The target is a stress-response A/B barrel domain-containing protein.

Target sequence: MVRNLAYLVIGTFLFSGCLSFHETKREIEDEPAVVNKIQQDKKPPLVLRHVVLFRFKEGTTNQQIREFENAFCSIPSKISAIYDFEWGTNTSIEDRSDGFTHCFMLTFLSEADRAQYIPHPAHKELGSMFQPYLDKVLVIDYWAKP

Starting minibinder sequence: MFEEIREVIEEKAGDDPELYEALRERYEEYRERYESSGSPEERAFALNRIMRLLRLLFRYVRRQQQ

The predicted pose of the binder on its target:
């Protein structure tokens, strides 16, 4: 019973789009040794979300896109000011995406942490490497309670 | 990218053998899933799980500095 329920929840989680509540609970349960070390960690009262959407130029190859994904995903290992990092490819069905295929959401604890990120050499290198392949970049920053 | 992430895990968690081993095992599982994936969605899933491990690690490191 429990094994079958766990498989169903995993499958539903990937397709349903009801991610915030289930993902948070599964995050705690999926990594027990790590979670036990972190579970006493207090959530910050307020965080700064930095959401970046990407649209690639026509003719950008799948290999070039994969290289971009990997390069951006290496950024959290190089810039400790990043409190949280999440990304995905667009699966919206409402036909309102204007060709944007990728979303990266970074979380900072403060404006000062964001200020460390923006000029950081690793961030600048990412930009210079991939600017030629990018058609448009949209950025939205906002304060949130996590 | 993967080698850099593995090095960060070792650097930041190496002094805690239980934490390090847990992070390393999960990292290698997700890395294998990424390398065997056949779709962009499966690659994003695997990378997000690896990024979650880094998120947990950095929260651990931040707590030790308090």
């Amino acid at each position: 019973m429990v094994r079958n329920l766990a498989y169903l929840v995993i499958g539903t989680f990937l397709f349903s789009g009801c991610l915030s509540f289930h993902e948070t609970k599964r995050e705690i349960e999926d990594e027990p040794a790590v979670v036990n070390k972190i579970q006493q960690d207090k959530k910050p009262p307020l965080v700064l979300r930095h959401v970046v959407l990407f649209r690639f130029k026509e003719g950008t190859t799948n290999q070039q896109i994969r290289e971009f994904e990997n390069a951006f995903c290496s950024i959290p290992s190089k810039i400790s000011a990043i409190y949280d990092f999440e990304w995905g490819t667009n699966t919206s069905i409402e036909d309102r995406s204007d060709g944007f295929t990728h979303c990266f959401m970074l979380t900072f604890l403060s404006e000062a942490d964001r200020a460390q990120y923006i000029p950081h050499p690793a961030h600048k290198e990412l930009g210079s490497m991939f600017q030629p392949y990018l058609d448009k970049v949209l950025v939205i920053d906002y304060w949130a309670k996590p | 990218m993967f080698e850099e992430i593995r090095e960060v895990i070792e650097e930041k968690a190496g002094d805690d053998p239980e934490l390090y081993e847990a992070l390393r095992e999960r990292y290698e599982e997700y890395r294998e899933r990424y390398e065997s994936s056949g779709s962009p969605e499966e690659r994003a899933f695997a990378l997000n799980r690896i990024m979650r491990l880094l998120r947990l690690l950095f929260r651990y490191v931040r707590r030790q500095q308090q």

Every structure and outcome here is a model's prediction; none comes from an experiment.

## Design 1: M1P+L19K

In silico, M1P+L19K should lower affinity for the target. The binder's Met1 rests against target Asn70, Cys73 and Ser74, while Leu19, in helix 2, grazes target Lys37. The variant cannot be placed reliably, so there are no new contacts to explain the result, and neither edit can be singled out. The starting sequence remains the current lead.

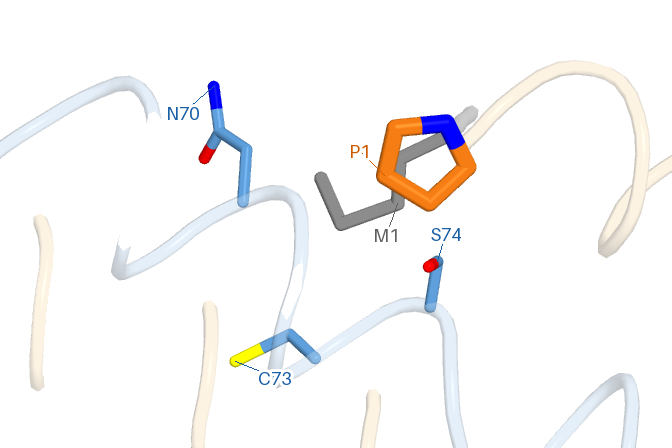
M1P overlaid on the earlier pose, with the old side chain gray, the new one orange, and target Asn70, Cys73 and Ser74 blue. These views use one predicted model apiece and draw its polar contacts as dashes; the text follows the consensus of the predictions, so the two can differ.

## Design 2: R55M

The binder with R55M is predicted to bind far more avidly than the current lead. Arg55, in helix 3, forms a salt bridge with target Asp84. Methionine gives that up but lies against target Pro76, Asp84 and Phe85, suggesting that this spot rewards nonpolar packing more than charge pairing. R55M is carried forward.

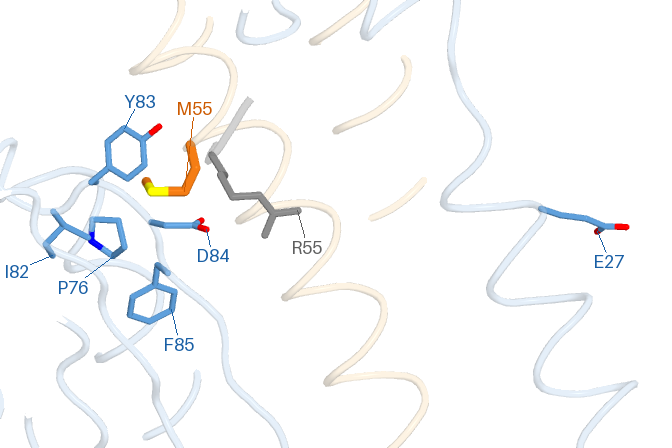
R55M beside target Pro76, Asp84 and Phe85.

## Design 3: L47V

Flagging L47V: its modelled binding is probably indistinguishable from the current lead's. Both side chains reach target Cys73 and Trp87 from helix 3, so leucine's extra length seems unnecessary. The edit is not kept.

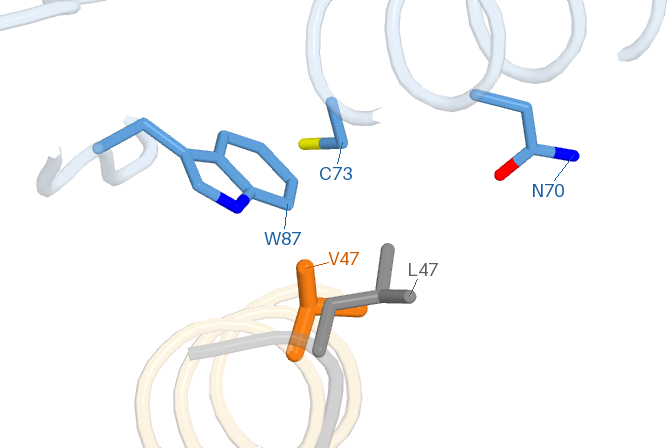
L47V with target Asn70, Cys73 and Trp87.

## Design 4: F45W

Per the model, F45W probably leaves recognition of the target intact. Neither ring makes a lasting target contact from this helix 3 position, which may be why the extra bulk changes little. Phe45 stays.

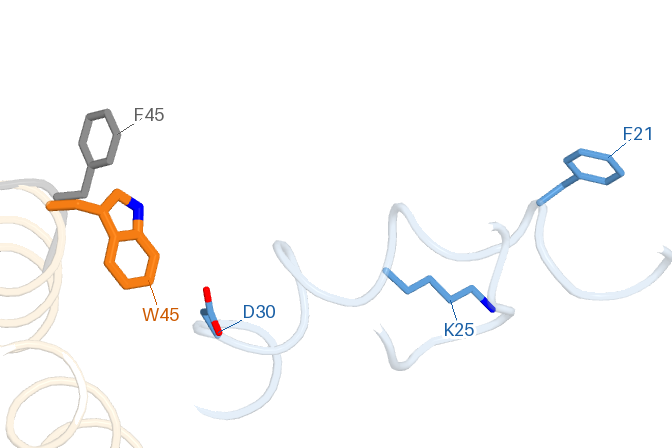
F45W with target Phe21, Lys25 and Asp30.

## Design 5: N48V+L53F

Let's talk about N48V+L53F. It badly hurts predicted binding. In helix 3, Asn48 hydrogen-bonds to the backbone of target Trp87, whereas Leu53 has no consistent partner on the target. Valine's side chain cannot make that bond, a plausible cause, but the edits come together and the variant has no dependable pose. Both are dropped.

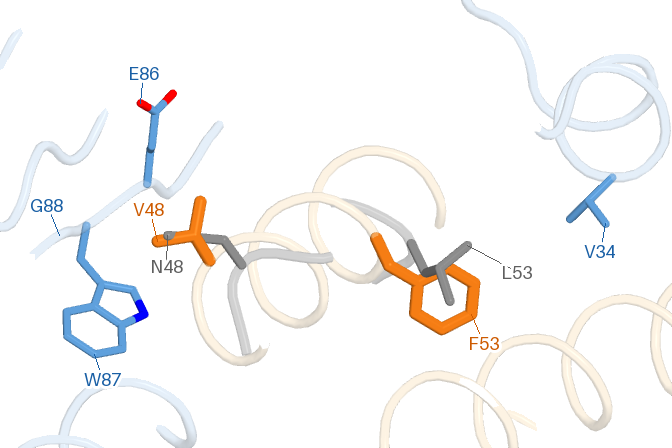
N48V+L53F overlaid on the earlier pose, with target Val34, Glu86 and Trp87.

## Design 6: R26A

One would expect the R26A variant to bind more tightly than the current lead. Arg26, in helix 2, pairs with target Glu31. Alanine instead sits against target Pro32, and the binder's Tyr30 and Leu23 pick up contacts with target Pro32 and Val34, respectively. A short side chain may let this stretch of target settle against the helix. R26A joins the current lead.

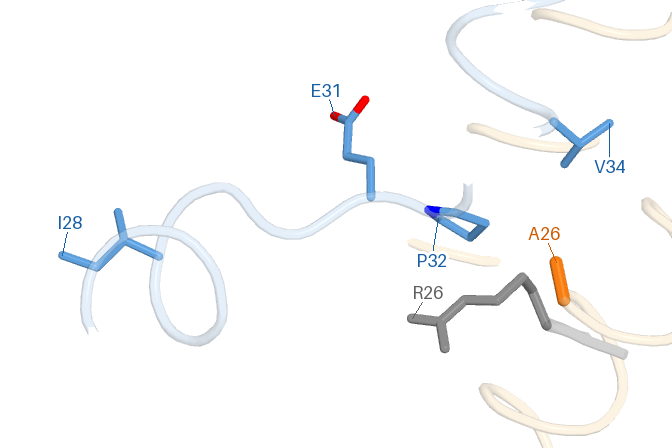
R26A near target Glu31, Pro32 and Val34.

## Design 7: Y60F

In silico, Y60F should not appreciably alter affinity. Either ring, late in helix 3, leans on target Ile38, so the hydroxyl looks dispensable. The current lead keeps Tyr60.

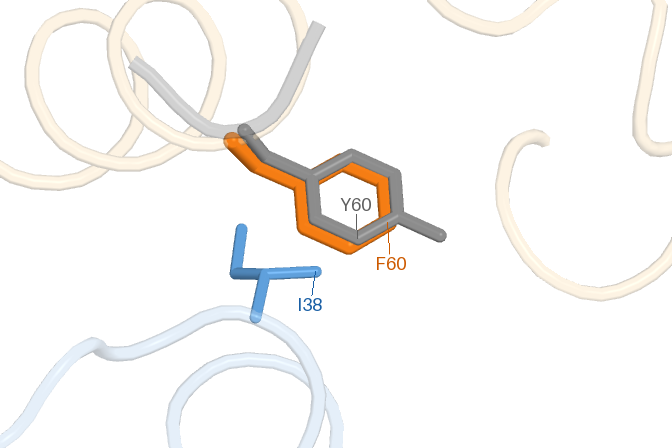
Y60F beside target Ile38.

## Design 8: M51N

The binder with M51N is expected to bind more avidly than the current lead. Met51, in helix 3, touches target Cys73, Pro76 and Phe85. Asparagine still meets Pro76 and Phe85 and adds a hydrogen bond to the Cys73 backbone. The likely benefit is a compact amide that satisfies a backbone group while preserving the fit. M51N is kept.

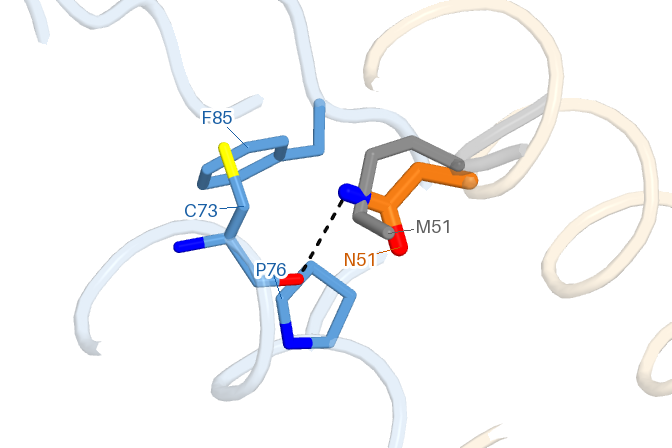
M51N among target Cys73, Pro76 and Phe85.

## Design 9: L47A+L54I

Flagging L47A+L54I: probably tighter than the current lead, by prediction. In helix 3, Ala47 retains leucine's contact with target Cys73 but loses Trp87. Ile54 only brushes target Pro76 and Ser77, where leucine sat against Ser77.

Elsewhere, binder Glu4 and Val8 gain contacts with target Lys78 and Ser77, and binder Asp16 forms a salt bridge with target Lys37. The binder may be seating itself differently, though neither edit can take the credit alone. Both are carried forward.

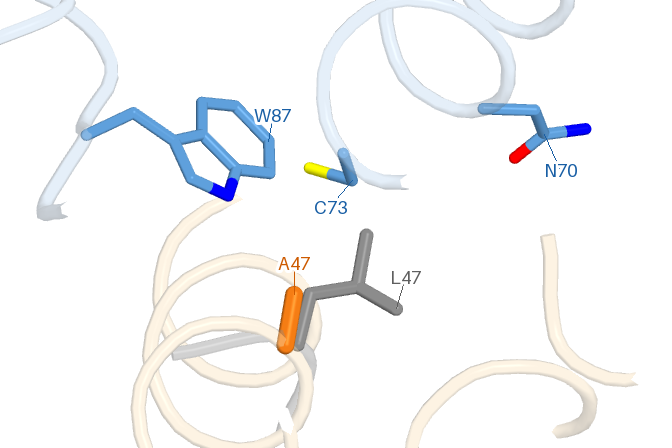
L47A with target Asn70, Cys73 and Trp87.

## Design 10: P40Y+E42R

Per the model, P40Y+E42R probably impairs recognition severely. Pro40, early in helix 3, touches target Thr89, and tyrosine reaches Glu69 as well. Binder position 42 has no stable target contact before or after. Farther away, binder Asp16 and Leu19 lose their links to target Lys37 and Ile38. The local contacts don't explain so large a drop, and the pair is discarded.

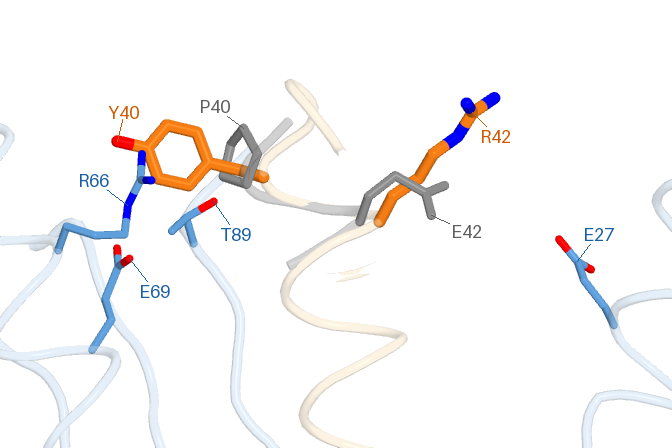
P40Y+E42R with target Glu27, Arg66, Glu69 and Thr89.

## Design 11: R49F+N51H

Let's talk about R49F+N51H. It greatly weakens computed binding. Arg49, in helix 3, hydrogen-bonds to the backbone of target Glu29 and Asp30; phenylalanine trades those bonds for nonpolar contact with target Pro32 and Val35. His51 retains the bond to target Cys73, but binder Ala47 loses touch with that residue. Removing a positive charge from an acidic loop could be costly, as could crowding by histidine. Neither edit is kept.

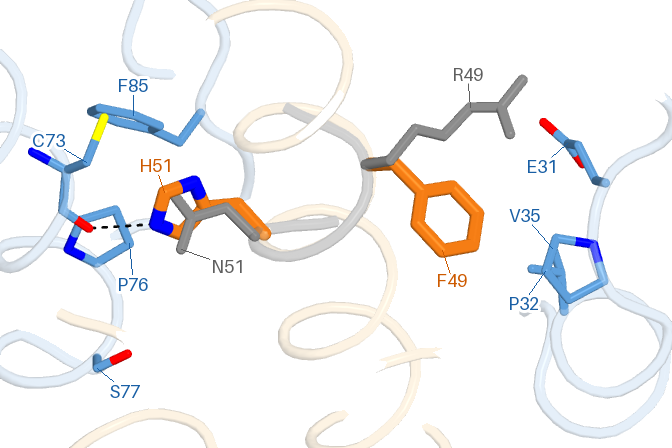
R49F+N51H with target Pro32, Val35, Cys73, Pro76 and Phe85.

## Design 12: N48R+R63K

One would expect the N48R+R63K variant to bind far more weakly than the current lead. From helix 3, Asn48 and Arg63 hydrogen-bond to the backbone of target Trp87 and Ile38, respectively. No trustworthy pose emerges for the variant. That echoes the earlier Asn48 replacement, although a second edit again clouds the cause. The current lead stands.

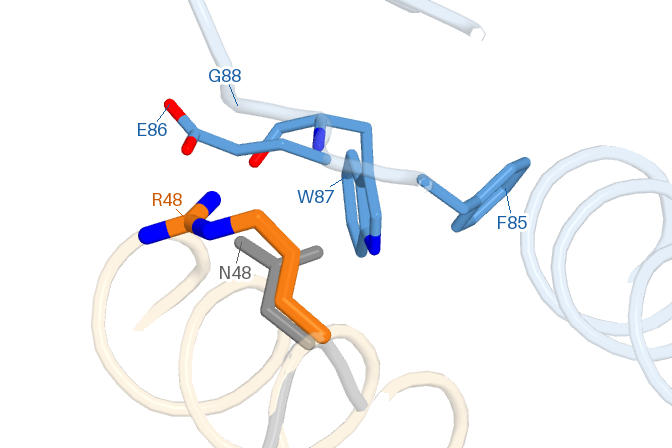
N48R overlaid on the earlier pose, near target Glu86, Trp87 and Gly88.

## Design 13: I54E

In silico, I54E should sharply lower affinity. Ile54 only skims target Pro76 and Ser77. Glutamate sits against Ser77, but binder Glu4 and Val8 lose their contacts with target Lys78 and Ser77. A carboxylate may be hard to accommodate in this space, disturbing the placement of helix 1. Ile54 stays.

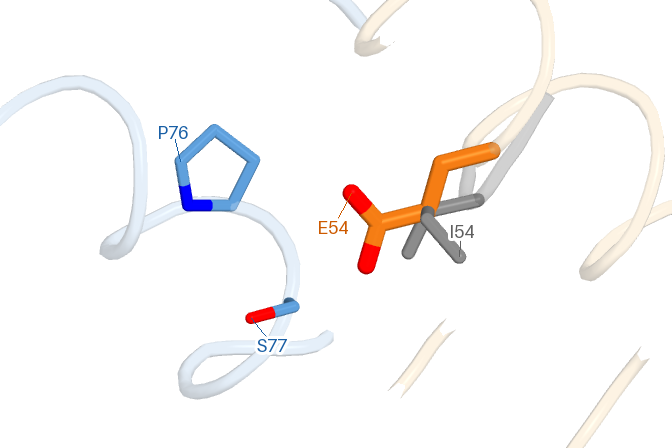
I54E beside target Pro76 and Ser77.

## Design 14: M55R

The binder with M55R is predicted to bind less avidly than the current lead. Met55 now nestles among target Pro76, Ile82, Asp84 and Phe85. Arginine hydrogen-bonds to the backbone of target Pro76, Ser80 and Ile82 but loses Asp84 and Phe85. Those bonds apparently fail to repay the lost packing, consistent with design 2. Met55 is retained.

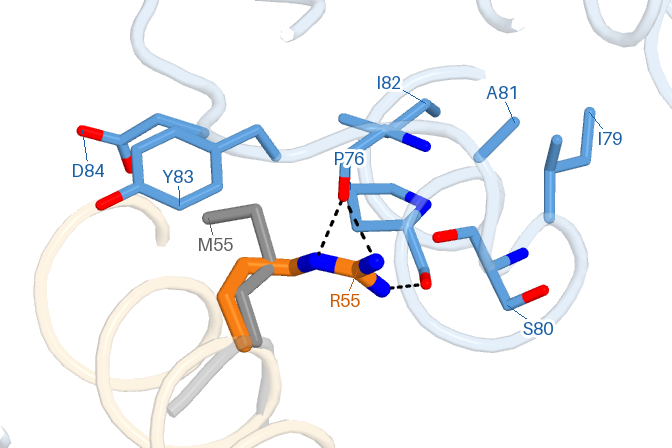
M55R with target Pro76, Ser80, Ile82 and Asp84.

## Design 15: P40I+N51M

Flagging P40I+N51M: probably much looser than the current lead in the model. Ile40 touches target Thr89 as proline does. Met51 contacts target Cys73, Pro76 and Phe85 but forfeits asparagine's backbone hydrogen bond. Design 8 suggests that this reversal contributes, while the share due to P40I is unknown. Neither is adopted.

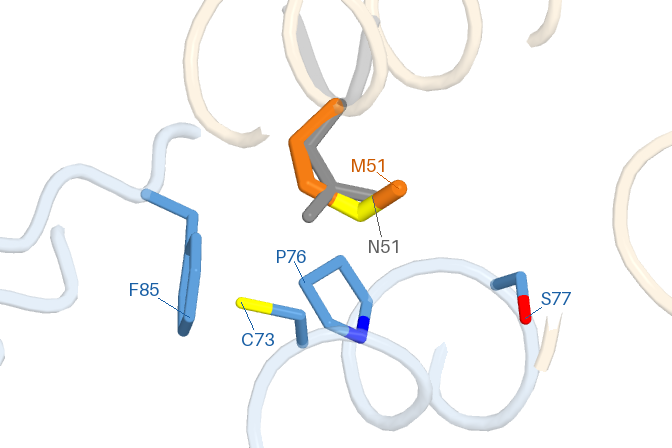
N51M with target Cys73, Pro76 and Phe85.

## Design 16: Y60A

Per the model, Y60A probably impairs recognition by a wide margin. Tyr60 covers target Ile38, whereas alanine makes no persistent target contact. New interactions elsewhere, including a salt bridge from binder Arg63 to target Asp41, do not compensate. Since phenylalanine is tolerated, the ring's bulk seems to be what matters. Tyr60 remains.

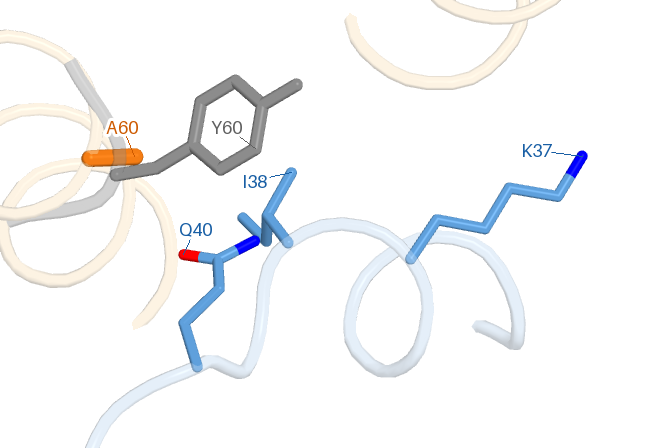
Y60A near target Lys37, Ile38 and Gln40.

## Design 17: N51L

Let's talk about N51L. It does heavy damage to predicted binding. Leucine is close to asparagine in size and touches the same target residues, Cys73, Pro76 and Phe85, but its side chain cannot hydrogen-bond. This points to the Cys73 backbone bond as Asn51's advantage. The edit is dropped.

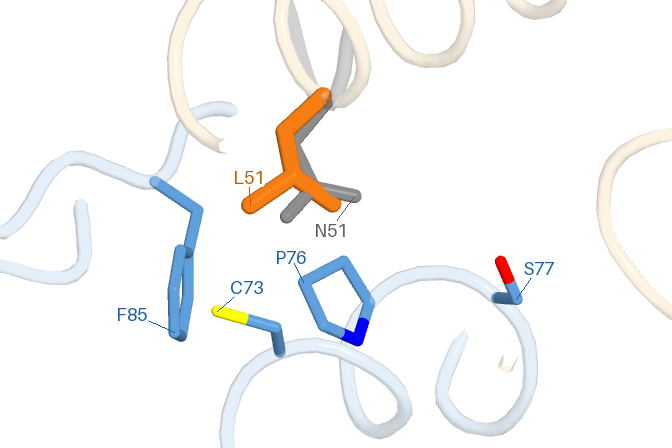
N51L among target Cys73, Pro76, Ser77 and Phe85.

## What this target wants

The best design overall is design 9, which carries R26A+L47A+M51N+L54I+R55M. It is predicted to bind far better than the start, with a confidently modelled interface.

Final sequence: MFEEIREVIEEKAGDDPELYEALREAYEEYRERYESSGSPEERAFAANRINRLIMLLFRYVRRQQQ

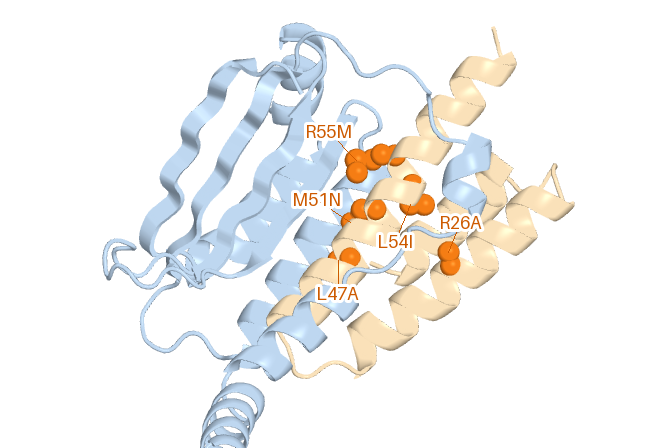
The final complex, with the target pale blue, the binder pale orange, and side chains that differ from the start as orange spheres.

The predictions favor an interface carried mainly by binder helix 3. The clearest preferences are methionine at 55 against target Pro76 and Phe85, a compact hydrogen-bonding asparagine at 51 for the target's Cys73 backbone, and an aromatic ring at 60 over target Ile38. They also favor alanine at 26 in helix 2, beside target Pro32, and the binder's Ala47 and Ile54 as a pair. Binder Asn48, Arg49 and Arg63, which bond to the target backbone, look worth preserving along with Pro40, though that evidence comes only from combined edits.

On the binder, the predictions argue against glutamate at 54, leucine or methionine at 51, and trimming 60 to alanine. They also disfavor arginine at 26 and 55, where giving up a salt bridge for nonpolar contact improves computed binding.